# Mutating a minibinder against NADPH-dependent 7-cyano-7-deazaguanine reductase

The starting design was a 75-residue helical minibinder that lay against bacterial NADPH-dependent 7-cyano-7-deazaguanine reductase, mainly through its helix 4. All structures and binding effects described here were predicted by computation, and none was measured.

Target sequence: MSERAKLDLFDNPHPERDYCITIKCPEFTSVCPRTGQPDFGEITIEYCPDKLCIELKSLKFYLQSYRNKGIFYEALTNDILNDLCNNSKPRWMKVTSRFKPRGGIITEVFAEYKADSPAQPVLRSSAKGESIQRRRKHPRRMVRRAGK

Starting binder sequence: QSMADAWHEFPANKDVEALREFMRLAAALSGPEAAELRRKIRRYVQLLEEGKLDEDEYDDLDHLGWRLMKLYFEQ

Co-folded model of the target and the binder:
């Protein structure tokens, strides 16, 4: 049974502004595919919403679905990014995973998505930075990396 | 049944038996943090068995279980 599968979304209350949402999920667990033991980590999600924001209770259940999943850190980080972007279609999103040490090695994985220009870009609320194609498409400078 | 299996089965099904097995395995943990976590979890297990565990208490039980599981695997 897959009761975790569906993310809920709600309308972005301020689509006229590029703002960053940071969600820290410090109780993440998955299973090491080689040893069968749990991996303990933190997932950080940073995104600039377009039309939709991620509802946090559904996100909690979505992330909990990884507790039984044998998956490498690299795969889970990219899978989370893809799933969240496919559902919320943000202007940009960054997912960082940070895992507790194994064998004295600390692993951090970073994955990033940036949206292309909208299909009808000049008629939308793009009077701010989105109407400037030369913004370098940088994420808003809200990103923090562990171990920087 | 491993400690991780017992905990992972609990949240999805509100499986009291999986939680009891989780607590049985955790009895081997020593130290004041483990003892406090076990005490709090036992109280929530009792409420769950009585049908009196509310949603906020369930979320706290999940958090406490996660902390105890982490402590178990990091020893």
């Amino acid at each position: 049974m897959s009761e975790r599968a569906k993310l809920d979304l709600f309308d972005n209350p301020h689509p006229e502004r590029d703002y960053c949402i940071t969600i820290k999920c410090p109780e993440f667990t998955s299973v090491c595919p080689r040893t069968g033991q749990p991996d303990f980590g933190e997932i950080t999600i940073e995104y600039c919403p377009d039309k939709l924001c991620i509802e946090l209770k559904s996100l909690k259940f979505y992330l909990q679905s990884y507790r039984n999943k044998g998956i490498f850190y690299e795969a889970l980080t990219n899978d989370i990014l893809n799933d969240l972007c496919n559902n919320s279609k943000p202007r940009w999103m960054k997912v960082t995973s940070r895992f507790k040490p194994r064998g004295g090695i600390i692993t951090e994985v970073f994955a990033e998505y940036k949206a292309d220009s909208p299909a009808q870009p000049v008629l939308r609320s793009s009077a701010k930075g989105e109407s400037i194609q030369r913004r370098r498409k940088h994420p808003r400078r809200m990103v923090r990396r562990a171990g920087k | 049944q491993s400690m991780a299996d017992a905990w992972h089965e609990f949240p999805a099904n509100k499986d009291v038996e999986a939680l009891r097995e989780f607590m049985r395995l955790a009895a081997a943990l020593s130290g004041p943090e483990a003892a406090e976590l076990r005490r709090k979890i036992r109280r929530y297990v009792q409420l769950l068995e009585e049908g009196k565990l509310d949603e906020d208490e369930y979320d706290d039980l999940d958090h406490l279980g996660w902390r105890l599981m982490k402590l178990y695997f990091e020893q």

At one end of helix 4, the binder's E55, D59 and D62 formed salt bridges with the target's K57, K60 and R67, respectively. Further along, the binder's H63 and W66 hydrogen-bonded to target E27, and W66, M69, K70 and F73 covered a strand surface made of the target's T29, P38 and F40. From helix 1, the binder's A4 rested on target P38, and H8 on target R67 and N68.

Each mutant was built on the incumbent, the best design so far, and compared with it. All mutations were in the binder.

## P11→E, K14→R and Q46→R

Predicted affinity was lower for this mutant, and it was discarded. P11 in helix 1 had only grazed target R67, while K14 in a loop and Q46 in helix 3 had no lasting contact. The mutant could not be placed reliably on the target, a result those sparse contacts did not explain.

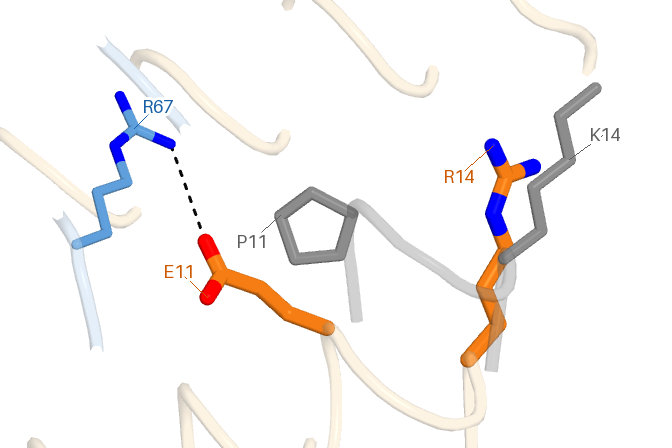
P11→E and K14→R are shown with target R67, with old side chains in gray, new ones in orange and target residues in blue. Dashes in these pictures mark polar contacts in a single prediction; some don't hold up in repeat predictions, and the text doesn't count them.

## A4→G and D62→T

This pair was expected to give a weaker binder and was not kept. A4 had rested on target P38, and D62 had hydrogen-bonded to target Q64 while pairing with R67. No dependable bound structure emerged. Glycine removes a methyl group and loosens helices, and threonine lacks the charge for a salt bridge, so either could have contributed.

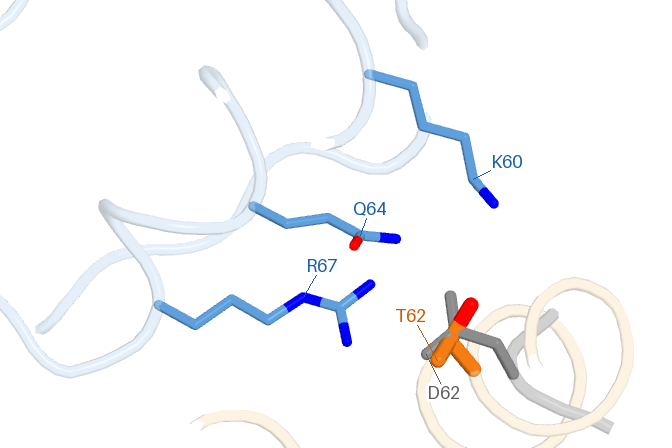
D62→T is shown with the target's K60, Q64 and R67.

## E55→R, F73→Q and E74→V

Predicted binding was greatly reduced, so the starting design stayed. In helix 4, E55 had paired with target K57, F73 had covered target P38 and F40, and E74 had only brushed target K100. The model settled on no binding position. Placing a positive charge opposite a lysine and removing a ring from a nonpolar surface were both plausible causes.

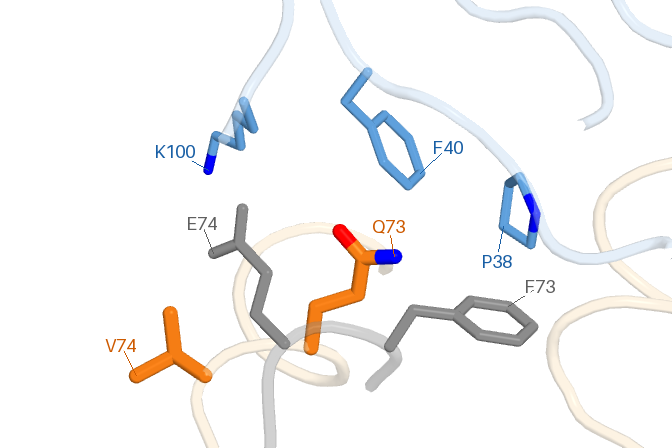
F73→Q and E74→V are shown with the target's P38, F40 and K100.

## P11→Q, D59→Q and K70→W

By the model, this mutant was far less likely to bind, and it was dropped. Beyond the marginal contact at P11, the mutations removed the charge that paired D59 with target K60 and put a bulky ring where K70 had lain on target F40. With no trustworthy complex to inspect, lost charge pairing and crowding remained untested explanations.

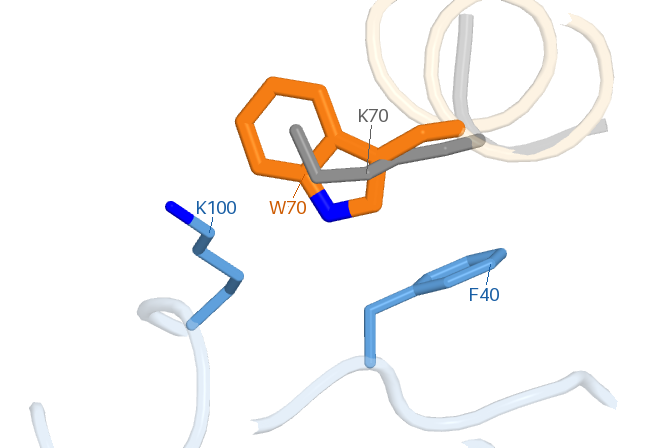
K70→W is shown with target F40 and K100, with the mutant overlaid on the incumbent's pose.

## A4→L, H8→L and F73→Y

Predicted binding was improved, and this mutant became the incumbent. L4 kept the contact with target P38, and Y73 still covered target P38 and F40. L8 lay against target R67 and N68 but gave up the hydrogen bonds that histidine had made to them, so those bonds were evidently dispensable. Leucine buries nonpolar surface well and suits helices, which may have helped, although no single mutation could be credited.

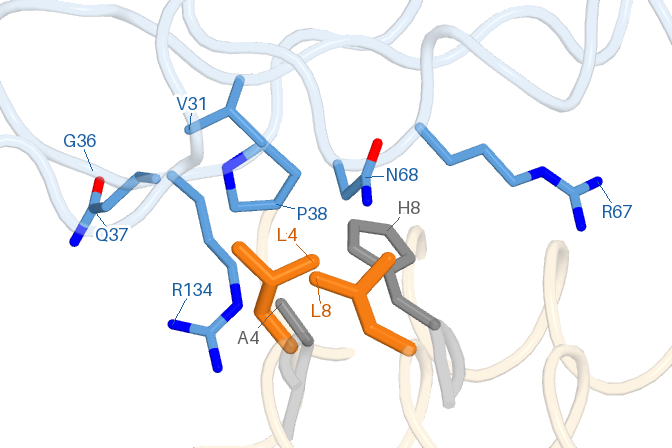
H8→L and A4→L are shown with target residues including V31, P38, R67 and N68.

## H63→K and K70→D

The pair was predicted to be strongly deleterious and was rejected. H63 had hydrogen-bonded to target E27 and lain against it, while K70 had leaned on target F40 and K100 despite sharing the latter's charge. Both replacements looked complementary in charge, yet the mutant had no convincing placement. The fit of the histidine ring or the lysine's long hydrocarbon stem may have mattered more than charge.

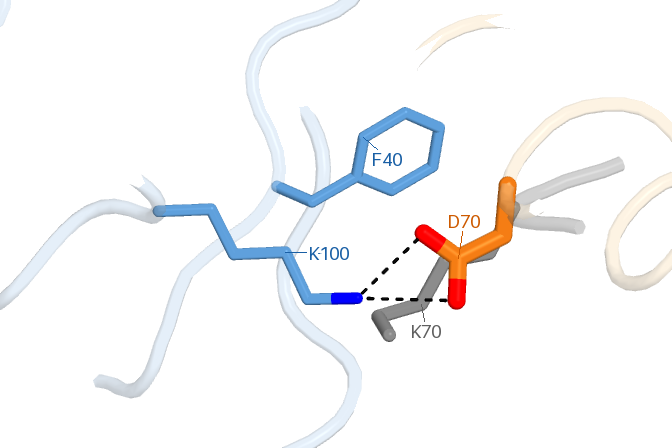
K70→D is shown with the target's F40 and K100.

## D5→Q, W66→K and Y73→W

Predicted affinity was much lower, and the incumbent stood. D5 had no regular partner, but W66 had lain on target E27 and F40 and hydrogen-bonded to target T29 and the E27 backbone. The binding position became uncertain. A flexible lysine could hardly reproduce that combination of flat surface and polar contacts, though the larger ring at 73 might also have fitted poorly on target P38 and F40.

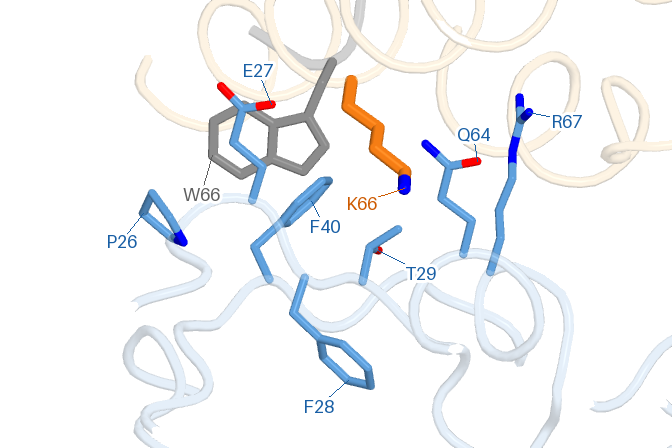
W66→K is shown with target residues including E27, T29 and F40.

## D5→T and D62→T

This mutant was expected to be a far weaker binder and was set aside. D5 lay outside the steady interface, whereas D62 had engaged target Q64 and R67. As with the earlier D62→T mutant, no reliable complex formed in the model. The repetition pointed toward the lost carboxylate, although threonine's poor fit in helices offered another explanation.

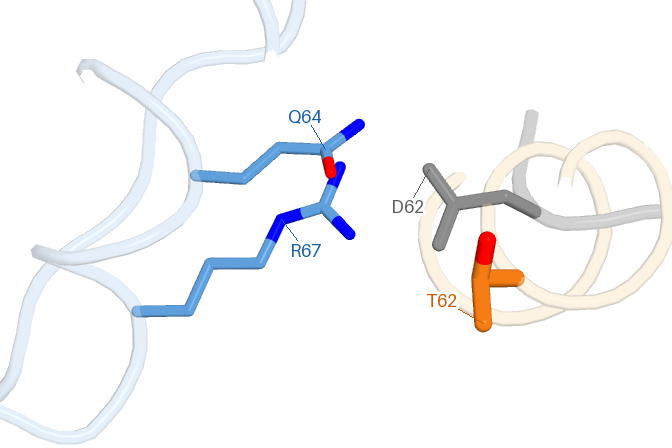
D62→T is shown with the target's Q64 and R67.

## L8→M, E55→H and E74→Q

Predicted binding was reduced, and these mutations were not retained. M8 lay on target R67 and N68 as leucine had, and Q74 skimmed target F40 instead of K100. H55 only grazed target K57, ending the salt bridge, and the binder's L4 lost contact with target P38. The losses at both sites may together have accounted for the decline.

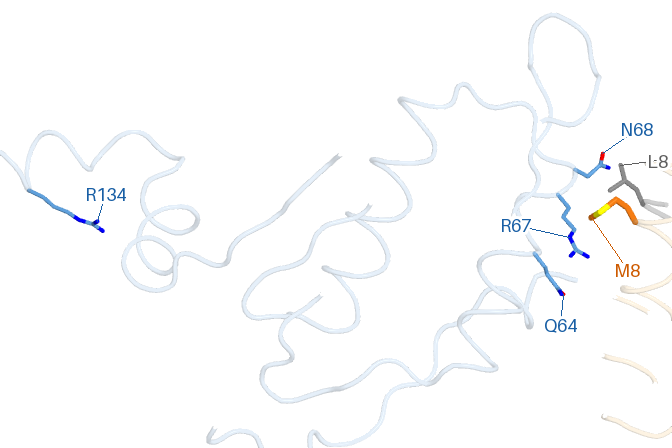
L8→M is shown with the target's Q64, R67, N68 and R134.

## E55→L, D62→E and Y73→F

The model rated this mutant less likely to bind, leaving the incumbent in place. L55 no longer engaged target K57. E62 kept the salt bridge to target R67 but lost the hydrogen bond to Q64, and the binder's W66 lost its bond to target T29. F73 still covered target P38 and F40 and also reached Q37, which apparently did not make up for the missing polar contacts.

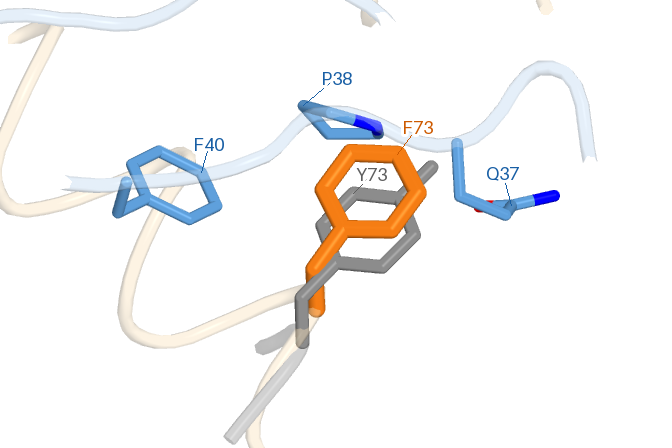
Y73→F is shown with the target's Q37, P38 and F40.

## L4→M, D5→Q and L8→F

Together these were predicted to be neutral, and they were not adopted. M4 reached target V31 as well as P38, F8 occupied leucine's place on target R67 and N68, and Q5 still had no steady partner. This face of helix 1 seemed to accept several nonpolar shapes, and the added contact brought no evident net gain.

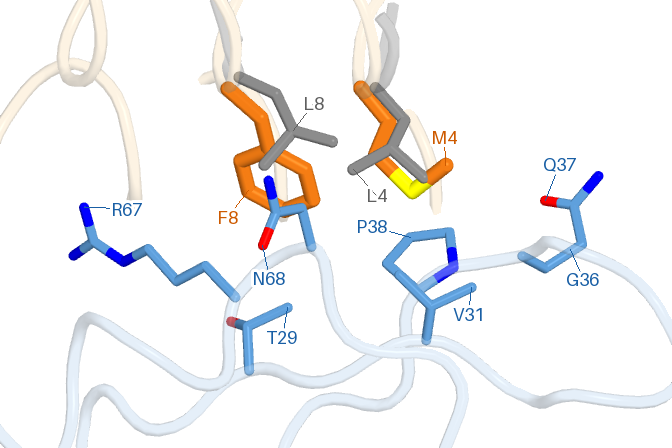
L4→M and L8→F are shown with target residues including V31, P38, R67 and N68.

## L4→F, W7→Y and L8→Y

Predicted affinity was lower, so this mutant was passed over. F4 spread from target P38 onto V31, R67 and N68. Y7 hydrogen-bonded to target R67, which tryptophan had scarcely reached, while Y8 bonded to target N68 but left R67. The binder also shifted on the target, suggesting that the neighboring rings gained their contacts at the expense of the overall fit.

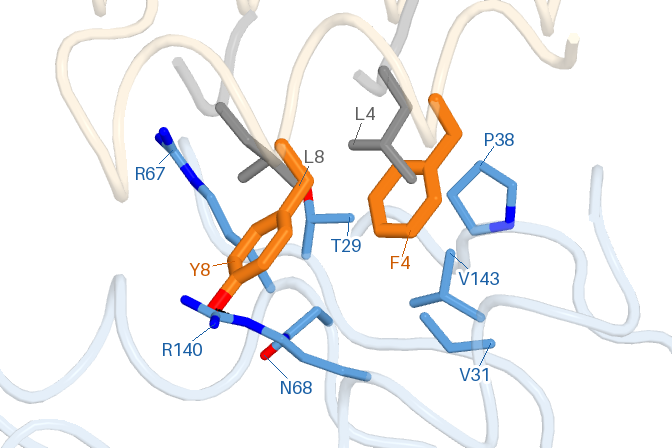
L4→F and L8→Y are shown with target residues including V31, P38, R67 and N68.

## P11→E, L29→V and L53→M

This combination was expected to be a stronger binder and took over as incumbent. E11 formed a salt bridge with target R67, where proline had made no steady contact. The binder's loop positions 29 and 53 stayed clear of the target. The new charge pair was a plausible contributor, but P11→E had also appeared in the first mutant, whose predicted affinity fell, so the accompanying mutations or the background seemed to matter.

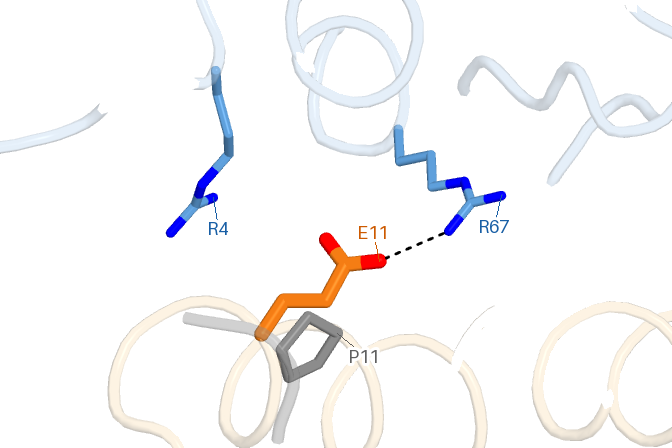
P11→E is shown with the target's R4 and R67.

## H63→R and M69→R

Predicted binding fell sharply, and neither arginine was kept. H63 had bonded to target E27, and M69 had rested on target F40. The model could not dock the mutant with any assurance. Like lysine before it, arginine at 63 may have been a poor substitute for the compact ring, and a charge at 69 may have been costly to bury against phenylalanine.

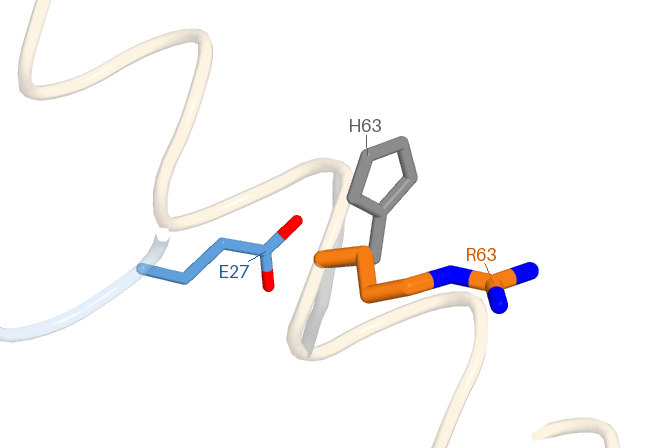
H63→R is shown with target E27, with the mutant overlaid on the incumbent's pose.

## L4→I, D62→H and E74→S

These mutations were predicted to be highly deleterious and were abandoned. L4 had touched target P38, and E74 had been peripheral. D62 had engaged target Q64 and R67 despite sitting near the negative charge of target E27. No well-defined complex remained, as in each earlier mutant lacking an acid at 62, although the branched isoleucine at 4 could have shared the blame.

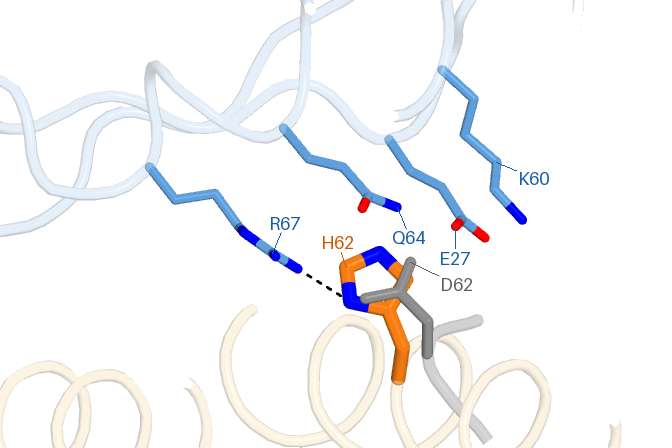
D62→H is shown with the target's E27, K60, Q64 and R67.

## E50→A and G65→E

Predicted affinity was much higher, and this mutant replaced the incumbent. Neither position 50 in helix 3 nor position 65 in helix 4 had a steady target contact before or after. Elsewhere, the binder's W7 now lay against target T29 and R67, so the effect appeared indirect. Replacing glycine may have stiffened helix 4, and alanine also favors helices, but the two mutations were never separated.

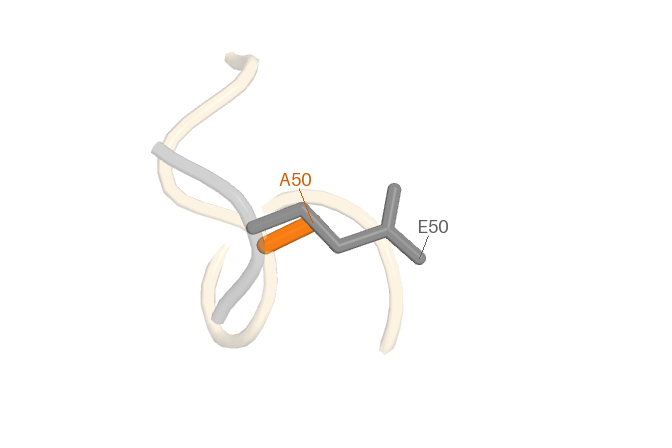
E50→A is shown with no target residue near enough to be drawn.

## L4→H and K14→R

Predicted binding was essentially unchanged, so the incumbent was retained. H4 stayed on target P38 and added a hydrogen bond to the backbone of target R67, while R14 found no steady partner. Meanwhile, the binder's E55 lost its salt bridge to target K57, and K70 lost contact with target K100. The gain and losses may have cancelled, or each may have counted for little.

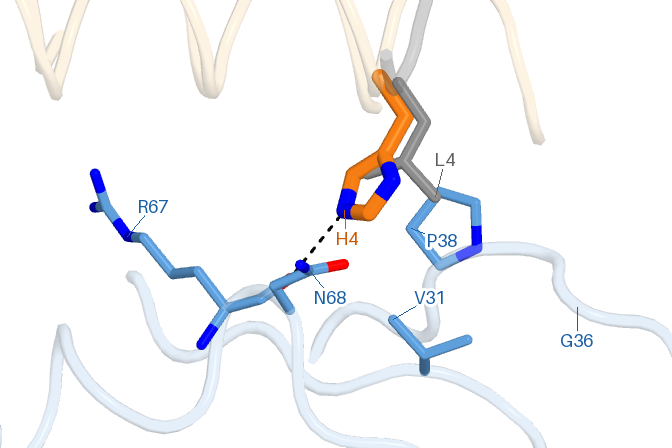
L4→H is shown with the target's V31, G36, P38, R67 and N68.

## The final design

The best design overall carried A4→L, H8→L, P11→E, L29→V, E50→A, L53→M, G65→E and F73→Y. It was expected to be a far stronger binder than the start, and its interface was modelled with confidence. The bonds from E11 to target R67 and from D62 to target Q64 were not among its final contacts.

Final binder sequence: QSMLDAWLEFEANKDVEALREFMRLAAAVSGPEAAELRRKIRRYVQLLEAGKMDEDEYDDLDHLEWRLMKLYYEQ

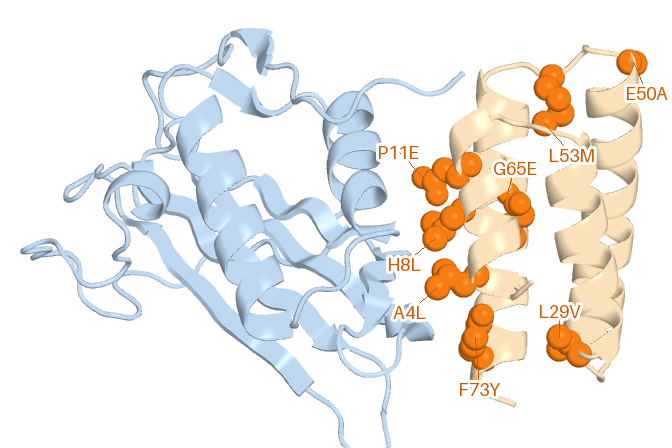
The final complex is shown with the target in pale blue, the binder in pale orange and side chains that differ from the start as orange spheres.

## What the predictions favored against this target

The predictions favored acidic side chains on helix 4 facing the target's basic residues: E55 toward K57, D59 toward K60 and D62 toward R67. Position 62 had the most consistent evidence, while the salt bridge from 55 could be lost in an otherwise neutral mutant.

Further along, they favored the binder's H63 and W66 for packing and hydrogen bonding around target E27, with W66 also bonding to T29. The binder's M69, the long K70 and a tyrosine or phenylalanine at 73 covered the target's F40 and P38 surface. On helix 1, they favored leucines at 4 and 8, with some latitude, and W7 against target T29 and R67. Helix-friendly residues at the noncontacting positions 50 and 65 accompanied the largest predicted gain.

The predictions argued against removing the acid at 62, introducing lysine or arginine at 63, 66 or 69, shortening or enlarging K70, and combining F4, Y7 and Y8. Because every mutant changed several residues, these preferences were inferred from combinations.